Editing a nanobody against Cas2

The nanobody covered a mostly helical surface of the CRISPR-associated endoribonuclease Cas2 from Chloroflexota, where leucines lay among charged side chains beside a strand and loop segments. All structures were predicted, and every verdict on binding came from computation on those models rather than from measurement.

Target sequence: MNDGRSFYVLAYDISDDRRRLKLARLMESLGVRVQGSVFEAYLTATELERLLRRCSKILKKEEDSLRIYRLCTACRENIRTEGKGKITPPPQVTVI

Starting nanobody, 117 residues, numbered sequentially: EVQLVESGGGLVQPGGSLRLSCAASGGDFDLYNIGWFRQAPGKEREFVAAINNVLGRTAYADSVKGRFTISADNSKNTAYLQMNSLKPEDTAVYYCAKLSRGRWVDWGQGTLVTVSS

Backbone model:
């Protein structure tokens, strides 16, 4: 299931409340909110493309921004956190 | 809150196939993570399969891998469970549910699948 997944940090800046809520709900369906407008997720390349197609229908190009950082394993291991933050572990889809 | 309604259950012989449907009422179905669970008489509810509708990512219980396929059709607000090569031990009431904040919620009423000669 997690074959070919990479770790992504997804950060957005959206001025409109309705578009921001919709993007946030989209991100919540596939990742972990780590800051107000920053999510972490483990995605394959195909999954990222599906996500980006959904994002393009929400974002207004002239007003909004979305930044996506793909981190290698070594780079992810070197993320420094201060305060209560934690780096999102790889997800497991298991039964209740 | 979303209403989920299961259908497609019935009686089938071992080796047969059935396709279950989980129809959702309400908007944003294309954002739902949908799961199928089953409960046989005298047993606890167990996970069968799940789909992340945004990513297309799927997961299956080991007992059904290779036999069952979960899918979703956003134009019909419906998730499906295609069950092939059915065995008597697949006999159960099948439920669908939506994943919300790490919990399975909005359970349907269930549809009975009986696999018997």
């Amino acid at each position: 299931m997690n074959d070919g997944r990479s770790f992504y940090v997804l950060a957005y800046d959206i001025s409109d409340d309705r578009r921001r809520l919709k993007l946030a709900r989209l991100m919540e369906s596939l990742g972990v909110r780590v800051q107000g407008s920053v999510f972490e997720a483990y995605l394959t390349a195909t999954e990222l493309e599906r996500l980006l197609r959904r994002c393009s229908k929400i974002l207004k190009k002239e007003e909004d921004s979305l930044r996506i950082y793909r981190l290698c394993t070594a780079c992810r291991e070197n993320i420094r956190t201060e305060g209560k933050g934690k780096i999102t572990p790889p997800p497991q889809v298991t039964v209740i | 809150e979303v209403q989920l309604v299961e259908s497609g259950g019935g009686l089938v012989q071992p080796g047969g196939s059935l396709r279950l449907s989980c129809a959702a009422s309400g908007g944003d179905f294309d954002l739902y993570n949908i799961g199928w669970f089953r409960q046989a008489p005298g047993k606890e509810r167990e996970f069968v399969a799940a789909i992340n509708n945004v990513l297309g990512r799927t997961a299956y219980a080991d007992s059904v891998k290779g036999r069952f396929t979960i899918s979703a059709d956003n134009s019909k607000n419906t998730a499906y469970l295609q069950m092939n090569s059915l065995k008597p031990e697949d006999t159960a009431v099948y439920y669908c549910a939506k994943l919300s904040r790490g919990r399975w919620v909005d359970w349907g009423q269930g549809t009975l699948v009986t696999v018997s000669s």

At the start, the binder's CDR1 reached target Leu26, Ser29 and Arg54, while CDR2 extended from these residues to Leu30, Tyr42, Leu43, Glu47, Arg50 and Arg5. Each round edited the best design so far, called the parent sequence, and was compared with it. All edits were in the binder.

Round 1. G56S+R57M made predicted binding much weaker. In CDR2, Gly56 had only grazed target Arg50, but Arg57 had formed a salt bridge with target Glu47, hydrogen-bonded to the Tyr42 backbone and rested against Arg5 despite their like charges. The variant could not be placed reliably. Methionine lacks arginine's charge and side-chain donors, a plausible cause, although the serine may have contributed.

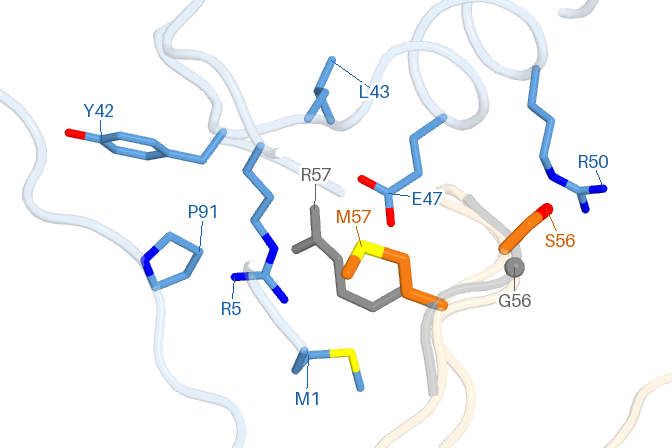
G56S+R57M overlaid on the parent pose near target Arg5, Tyr42, Glu47 and Arg50, with old side chains gray, new ones orange and target residues blue. Each close-up shows one of several predicted models, with close polar atoms joined by dashes; a bond that most other predictions lack is treated as absent in the text.

Round 2. G102E left predicted binding essentially unchanged. Gly102 in CDR3 had no steady partner, and the glutamate merely brushed target Val32, which offered nothing to its charge. The starting design remained the parent sequence.

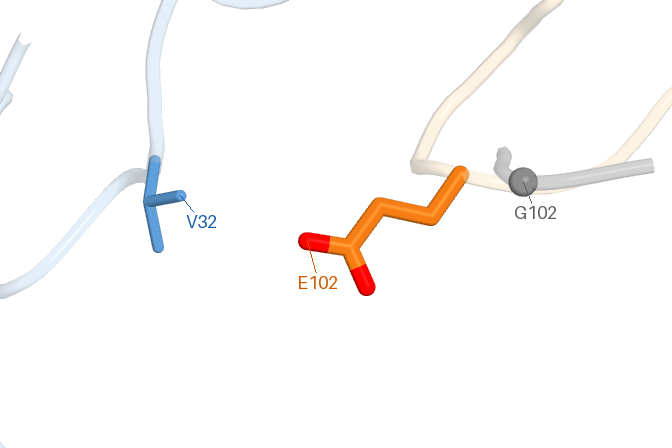
G102E beside target Val32.

Round 3. N52R+G56V produced a predicted gain. In CDR2, Arg52 kept the asparagine's hydrogen bond to the target Ser29 backbone and also reached the C-terminal Ile96, lying against it and bonding to its backbone. Val56 gave target Arg50 a nonpolar surface to rest on, and binder Ala59 met Ile96. These additions apparently outweighed the loss of backbone hydrogen bonds from binder Asn53 and Val54, and of the latter's contact with target Leu30. Both edits entered the parent sequence, their separate shares unknown.

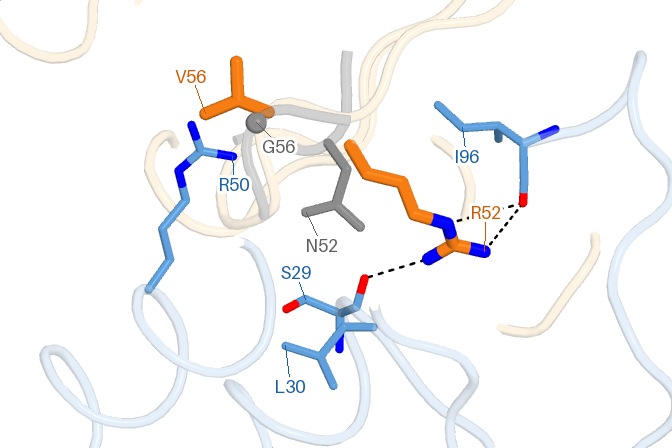
N52R+G56V with target Ser29, Leu30, Arg50 and Ile96.

Round 4. N33D+R101L was computed to be highly unfavorable. Asn33 in CDR1 had hydrogen-bonded to the target Ser29 backbone, and Arg101 in CDR3 had paired with target Glu28. No dependable complex emerged. An aspartate side chain cannot normally donate a hydrogen bond and leucine cannot form a salt bridge, so either edit could have been responsible.

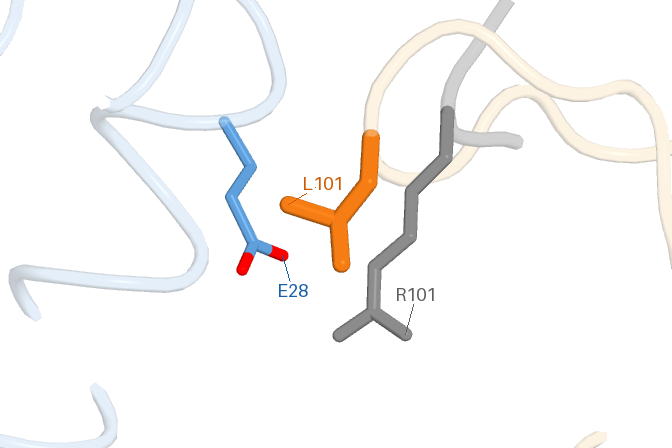
R101L beside target Glu28.

Round 5. With N53P, the modelled interaction got weaker. Neither asparagine nor proline at this CDR2 position held a steady contact, so the contacts did not explain the loss. Proline restricts the backbone and may have altered the loop next to binder Arg52. The edit was not kept.

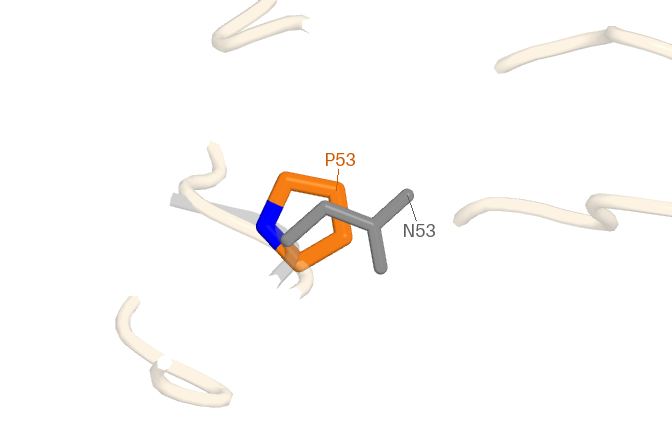
N53P, with no target residue near enough to be drawn.

Round 6. L31F+L99F brought a large predicted loss. Leu31 in CDR1 had nestled against Arg25 and Leu26 on a target helix, whereas Leu99 in CDR3 had only skimmed Ile96. The variant's placement was uncertain. A rigid ring may have fitted the helix less well than leucine, but the effects of the two phenylalanines could not be separated.

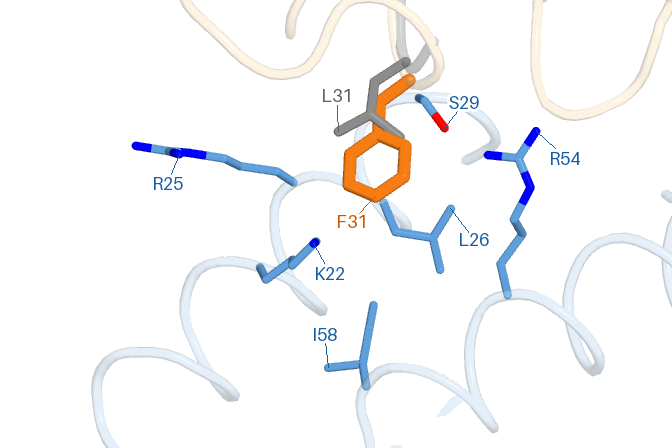
L31F among target Lys22, Arg25, Leu26, Ser29 and Arg54.

Round 7. For N33K+A50P, predicted binding was far weaker. Binder Asn33 had bonded to the target Ser29 backbone, and Ala50 in CDR2 had lain against target Ile96. The model gave no trustworthy arrangement of the complex. Lysine may have been too long to reproduce the hydrogen bond, and proline may have distorted the start of CDR2.

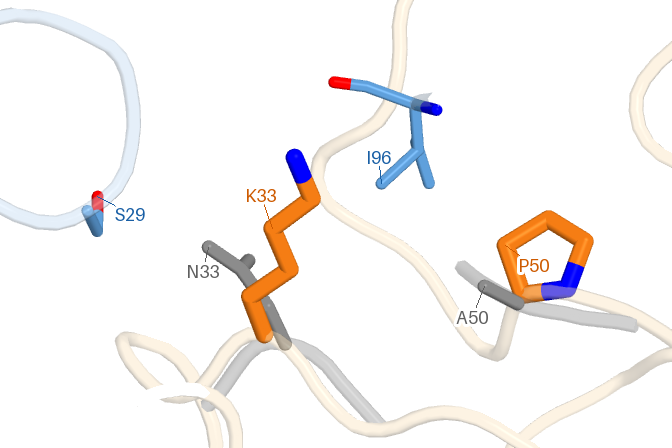
N33K+A50P overlaid on the parent pose near target Ser29 and Ile96.

Round 8. G102E, now on the parent sequence carrying Arg52 and Val56, was computed to be favorable and was retained. Neither glycine nor glutamate touched the target steadily. An effect on CDR3 shape or overall charge was possible, but the contacts explained neither the gain nor its absence in round 2.

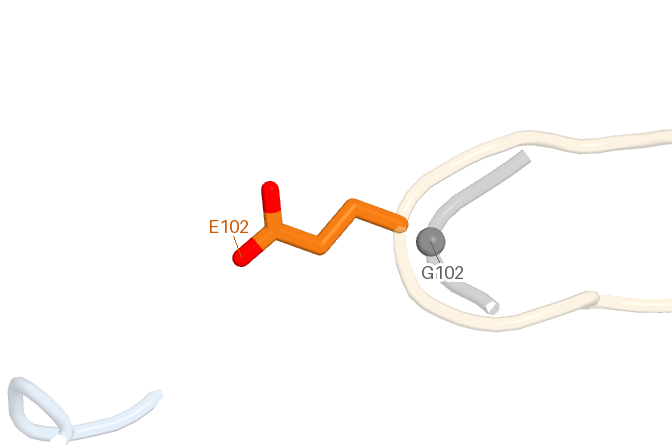
G102E, with no target residue within drawing range.

Round 9. The reversion R52N sharply weakened the modelled interaction. Binder Arg52 had hydrogen-bonded to the backbones of target Ser29, Val95 and Ile96. Asparagine still touched Ile96 but kept only the bond to Ser29. The backbone bonds from binder Asp30 to target Arg54 and from binder Arg57 to Ile96 also disappeared, as did the contact of binder Val54 with Arg54. In this version of the loop, arginine's reach appeared to secure the target's tail, and it stayed.

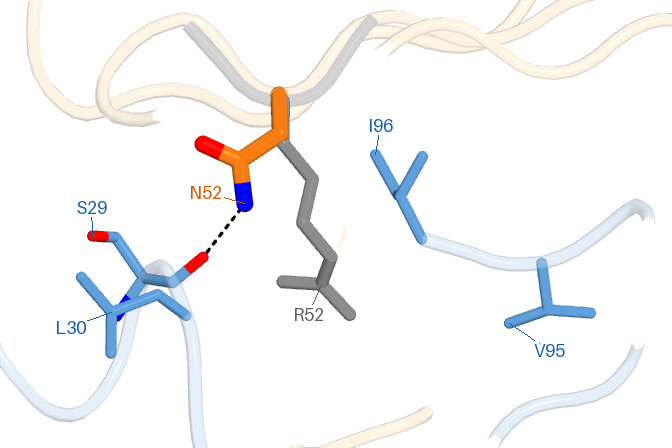
R52N with target Ser29, Leu30, Val95 and Ile96.

Round 10. R52N+N53P made predicted binding stronger, and both edits were carried forward. Asn52 gave up the arginine's hold on the tail but bonded to both the backbone and side chain of target Ser29, while Pro53 had no steady contact. In CDR1, Asp28 gained salt bridges to target Lys22 and Arg54, and Asp30 settled against Arg54, although the backbone bonds from binder Asp30 and Arg57 were again lost. Each edit alone had been a predicted loss, and only the proline distinguished this variant from round 9. It may have shaped CDR2 in a way that suited asparagine, but not arginine, at position 52.

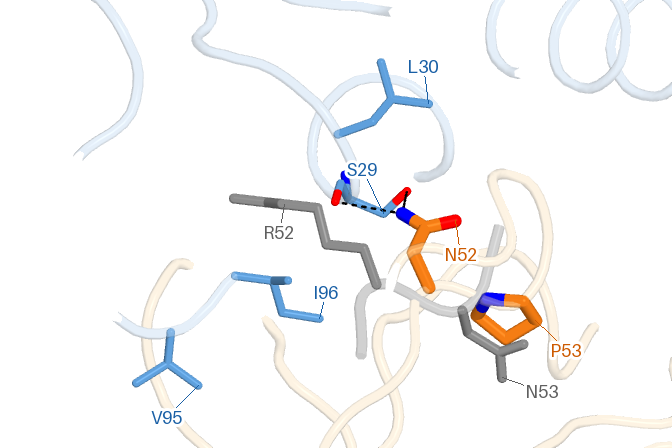
R52N+N53P with target Ser29, Leu30, Val95 and Ile96.

Round 11. L55E+V56L led to a steep predicted loss. Leu55 in CDR2 had sat against target Leu30, Leu43 and Glu47, with a backbone hydrogen bond to Arg50, and binder Val56 had leaned on that arginine. No reliable binding mode was found. A carboxylate among leucines and beside Glu47 would probably be costly, though the larger side chain at position 56 was not tested alone.

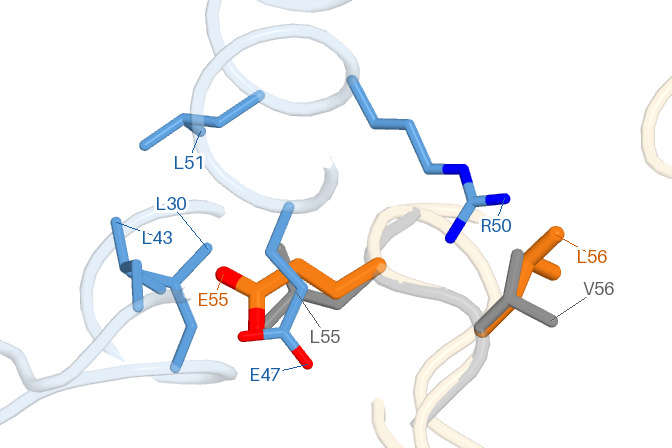
L55E+V56L overlaid on the parent pose near target Leu30, Leu43, Glu47 and Arg50.

Round 12. Y32L+N33H left predicted binding much weaker. In CDR1, leucine lost the hydrogen bond that Tyr32 had made to target Arg25, and histidine kept the contact of Asn33 with target Ile96 but not its bond to the Ser29 backbone. The salt bridges of binder Asp28 and the contact of Leu31 with target Lys22 also went, suggesting that the loop as a whole had loosened.

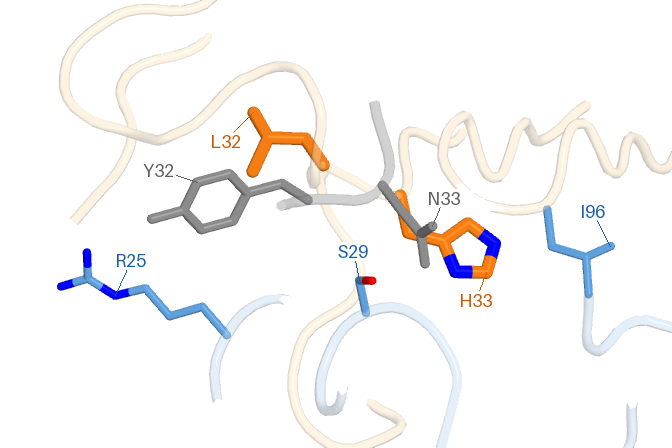
Y32L+N33H with target Arg25, Ser29 and Ile96.

Round 13. L31Y+N52R was strongly unfavorable in the computation. Binder Tyr31 still met target Arg25 and Leu26 but, unlike leucine, missed Lys22. Arg52 regained Ile96 at the expense of the bond to the Ser29 side chain. Binder Asp28 switched from Lys22 and Arg54 to Arg25, Asp30 lost its close fit against Arg54, and framework Phe47 met target Val93 and Thr94. The shift toward the tail evidently did not compensate. Arg52 beside Pro53 had also fared poorly in round 5, so the tyrosine could not be singled out.

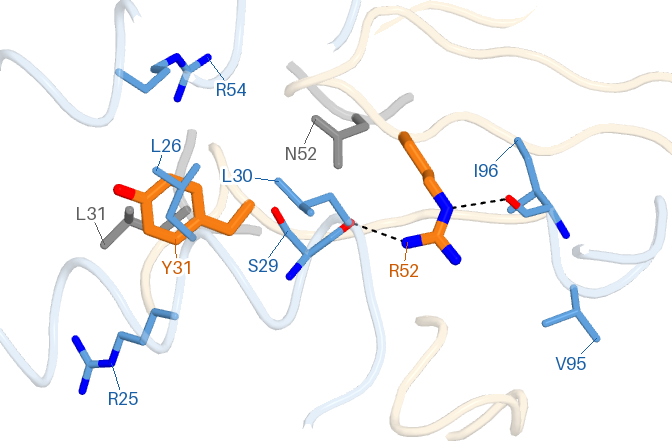
L31Y+N52R with target Arg25, Leu26, Ser29, Arg54 and Ile96.

Round 14. With T58F+A59I, the modelled interaction became far weaker. Both original CDR2 residues had lightly touched target Ile96. Phe58 found no steady partner, while Ile59 pressed against target Val93 and Ile96. In CDR3, Glu102 met target Val32 and Trp104 bonded to the Thr94 backbone. However, binder Asp28 lost its salt bridges and Asp30 its fit against target Arg54, again suggesting that extra tail contact was a poor trade for the helices.

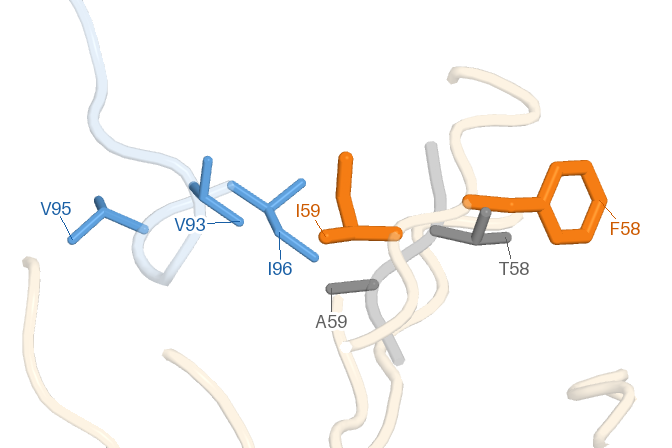
T58F+A59I with target Val93, Val95 and Ile96.

Round 15. Y32N+L55I caused a large predicted loss. Binder Asn32 did not maintain the tyrosine's bond to target Arg25. Ile55 kept target Leu30 and Glu47 but lost Leu43 and the backbone bond to Arg50, which suggested that side-chain shape mattered here as well as hydrophobicity. The Asp28 salt bridges and the Leu31 contact with target Lys22 disappeared, as in the other round that replaced Tyr32.

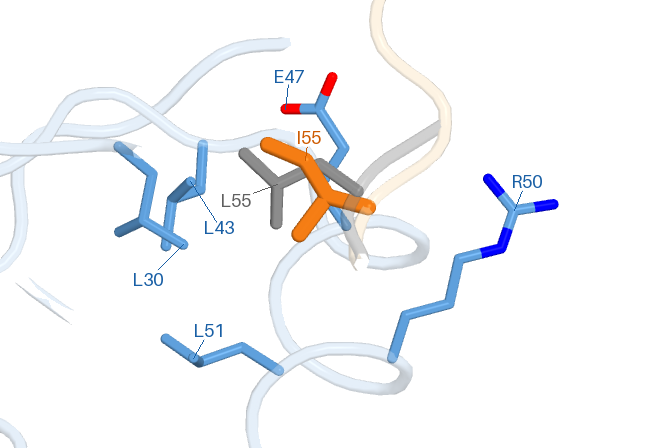
L55I among target Leu30, Leu43, Glu47, Arg50 and Leu51.

Round 16. After L31H+A59V, predicted binding was considerably weaker. Where binder Leu31 had fitted against target Lys22, Arg25 and Leu26, the more polar histidine made only glancing contact with them and with Ser29. Val59 exchanged the alanine's slight touch on target Ile96 for contact with Val93. The Asp28 salt bridges and the Asn52 bond to the Ser29 side chain were lost, consistent with a looser hold on the helices.

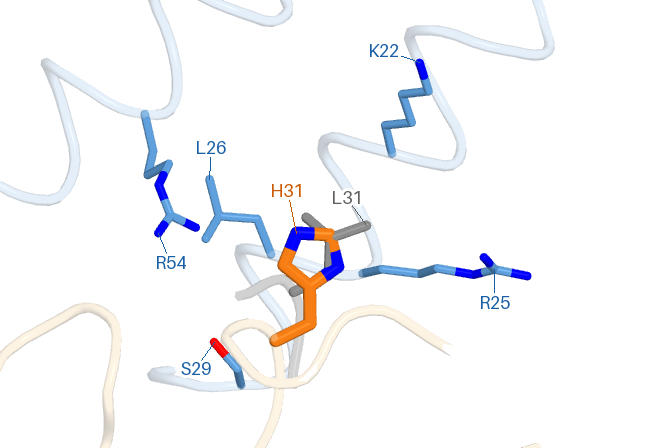
L31H among target Lys22, Arg25, Leu26, Ser29 and Arg54.

Round 17. V56E+V105D strengthened the modelled interaction, and both edits joined the parent sequence. Binder Glu56 preserved the valine's contact with target Arg50 and added a salt bridge to it, although binder Leu31 lost touch with Leu26. Position 105 in CDR3 had no steady partner before or after. The new charge pair was the likeliest explanation, but an indirect contribution from Asp105 could not be excluded.

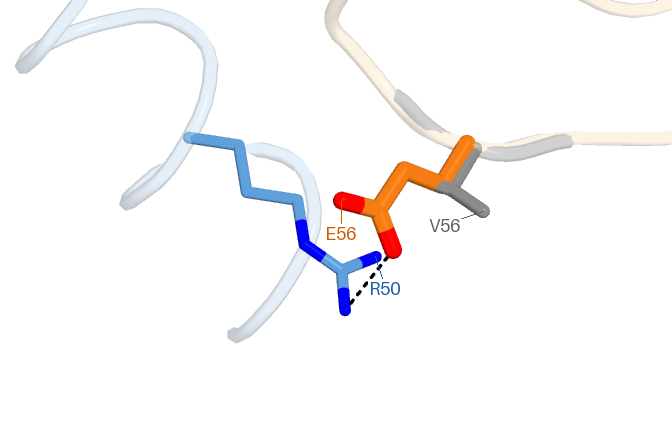
V56E beside target Arg50.

Round 18. L55Y+E56Y was computed to be very unfavorable. It removed the binder leucine that had fitted against target Leu30, Leu43 and Glu47, along with the glutamate paired with Arg50. The resulting complex was too uncertain to interpret. Adjacent tyrosines may have crowded the site, and neither could supply the negative charge.

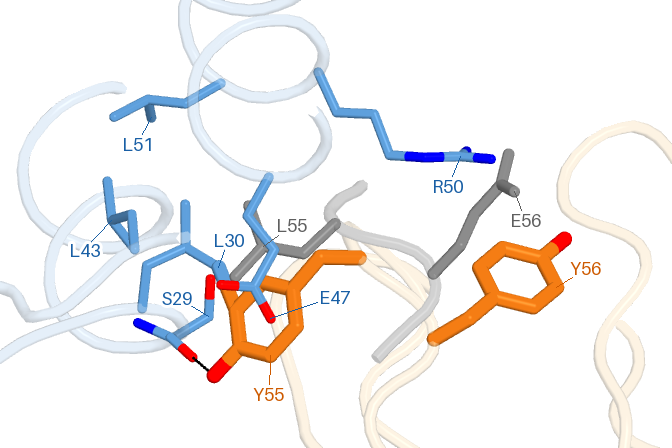
L55Y+E56Y with target Leu30, Leu43, Glu47, Arg50 and Leu51.

Round 19. L31F+L55H resulted in much weaker predicted binding, with no dependable placement on the target. Binder Leu31 had rested on target Lys22 and Arg25, and Leu55 on Leu30, Leu43 and Glu47. Flat rings probably matched these surfaces less well than leucine, in keeping with the earlier replacements at both positions.

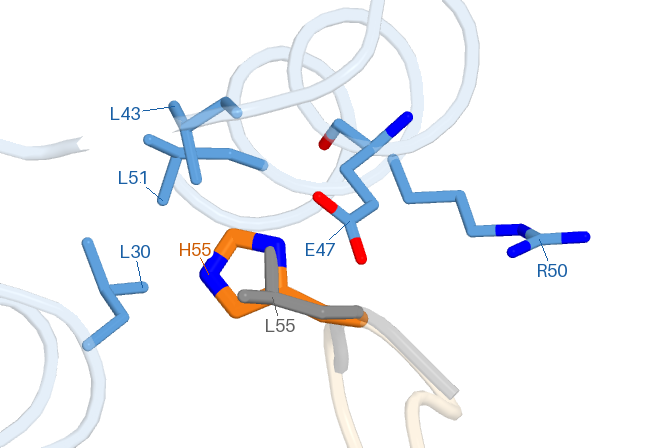
L55H overlaid on the parent pose near target Leu30, Leu43, Glu47 and Arg50.

The best design was that of round 17, which differed from the start by N53P+G56E+G102E+V105D. Its predicted binding was far stronger than that of the starting nanobody, and its interface was modelled with confidence.

Final sequence: EVQLVESGGGLVQPGGSLRLSCAASGGDFDLYNIGWFRQAPGKEREFVAAINPVLERTAYADSVKGRFTISADNSKNTAYLQMNSLKPEDTAVYYCAKLSRERWDDWGQGTLVTVSS

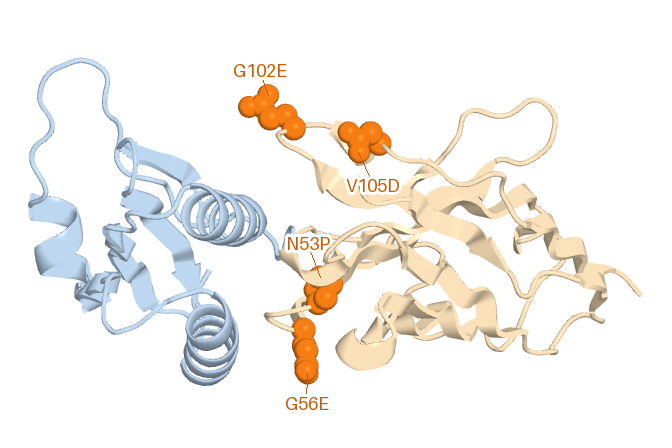
The final complex, with the target pale blue, the binder pale orange and side chains that differ from the start as orange spheres.

The predictions favored a binder that met the target's basic helical residues with acidic side chains: Asp28 for Lys22 and Arg54, Asp30 for Arg54, and Glu56 for Arg50. Binder Arg57 supplied the opposite charge for target Glu47 and bonded to the Tyr42 backbone. Nonpolar contact came from binder Leu55 against target Leu30 and Leu43, Val54 against Leu26 and Arg54, Leu31 against Lys22 and Arg25, and the small Ala50 against Ile96, while binder Tyr32 lay against Arg25. Target Ser29 was well served by short amides at binder positions 33 and 52, the latter when accompanied by Pro53. Glu102 and Asp105 were retained without a clear contact role.

The predictions disfavored rings at binder position 31, every tested replacement of Tyr32, Asn33, Leu55 or Arg57, and larger residues at position 59, though all were tried in pairs and none was individually shown to be responsible. Overall, they favored keeping CDR1 and CDR2 seated on the helices, with complementary charges around well-fitted leucines, over adding contact with the target's tail at the expense of that seating.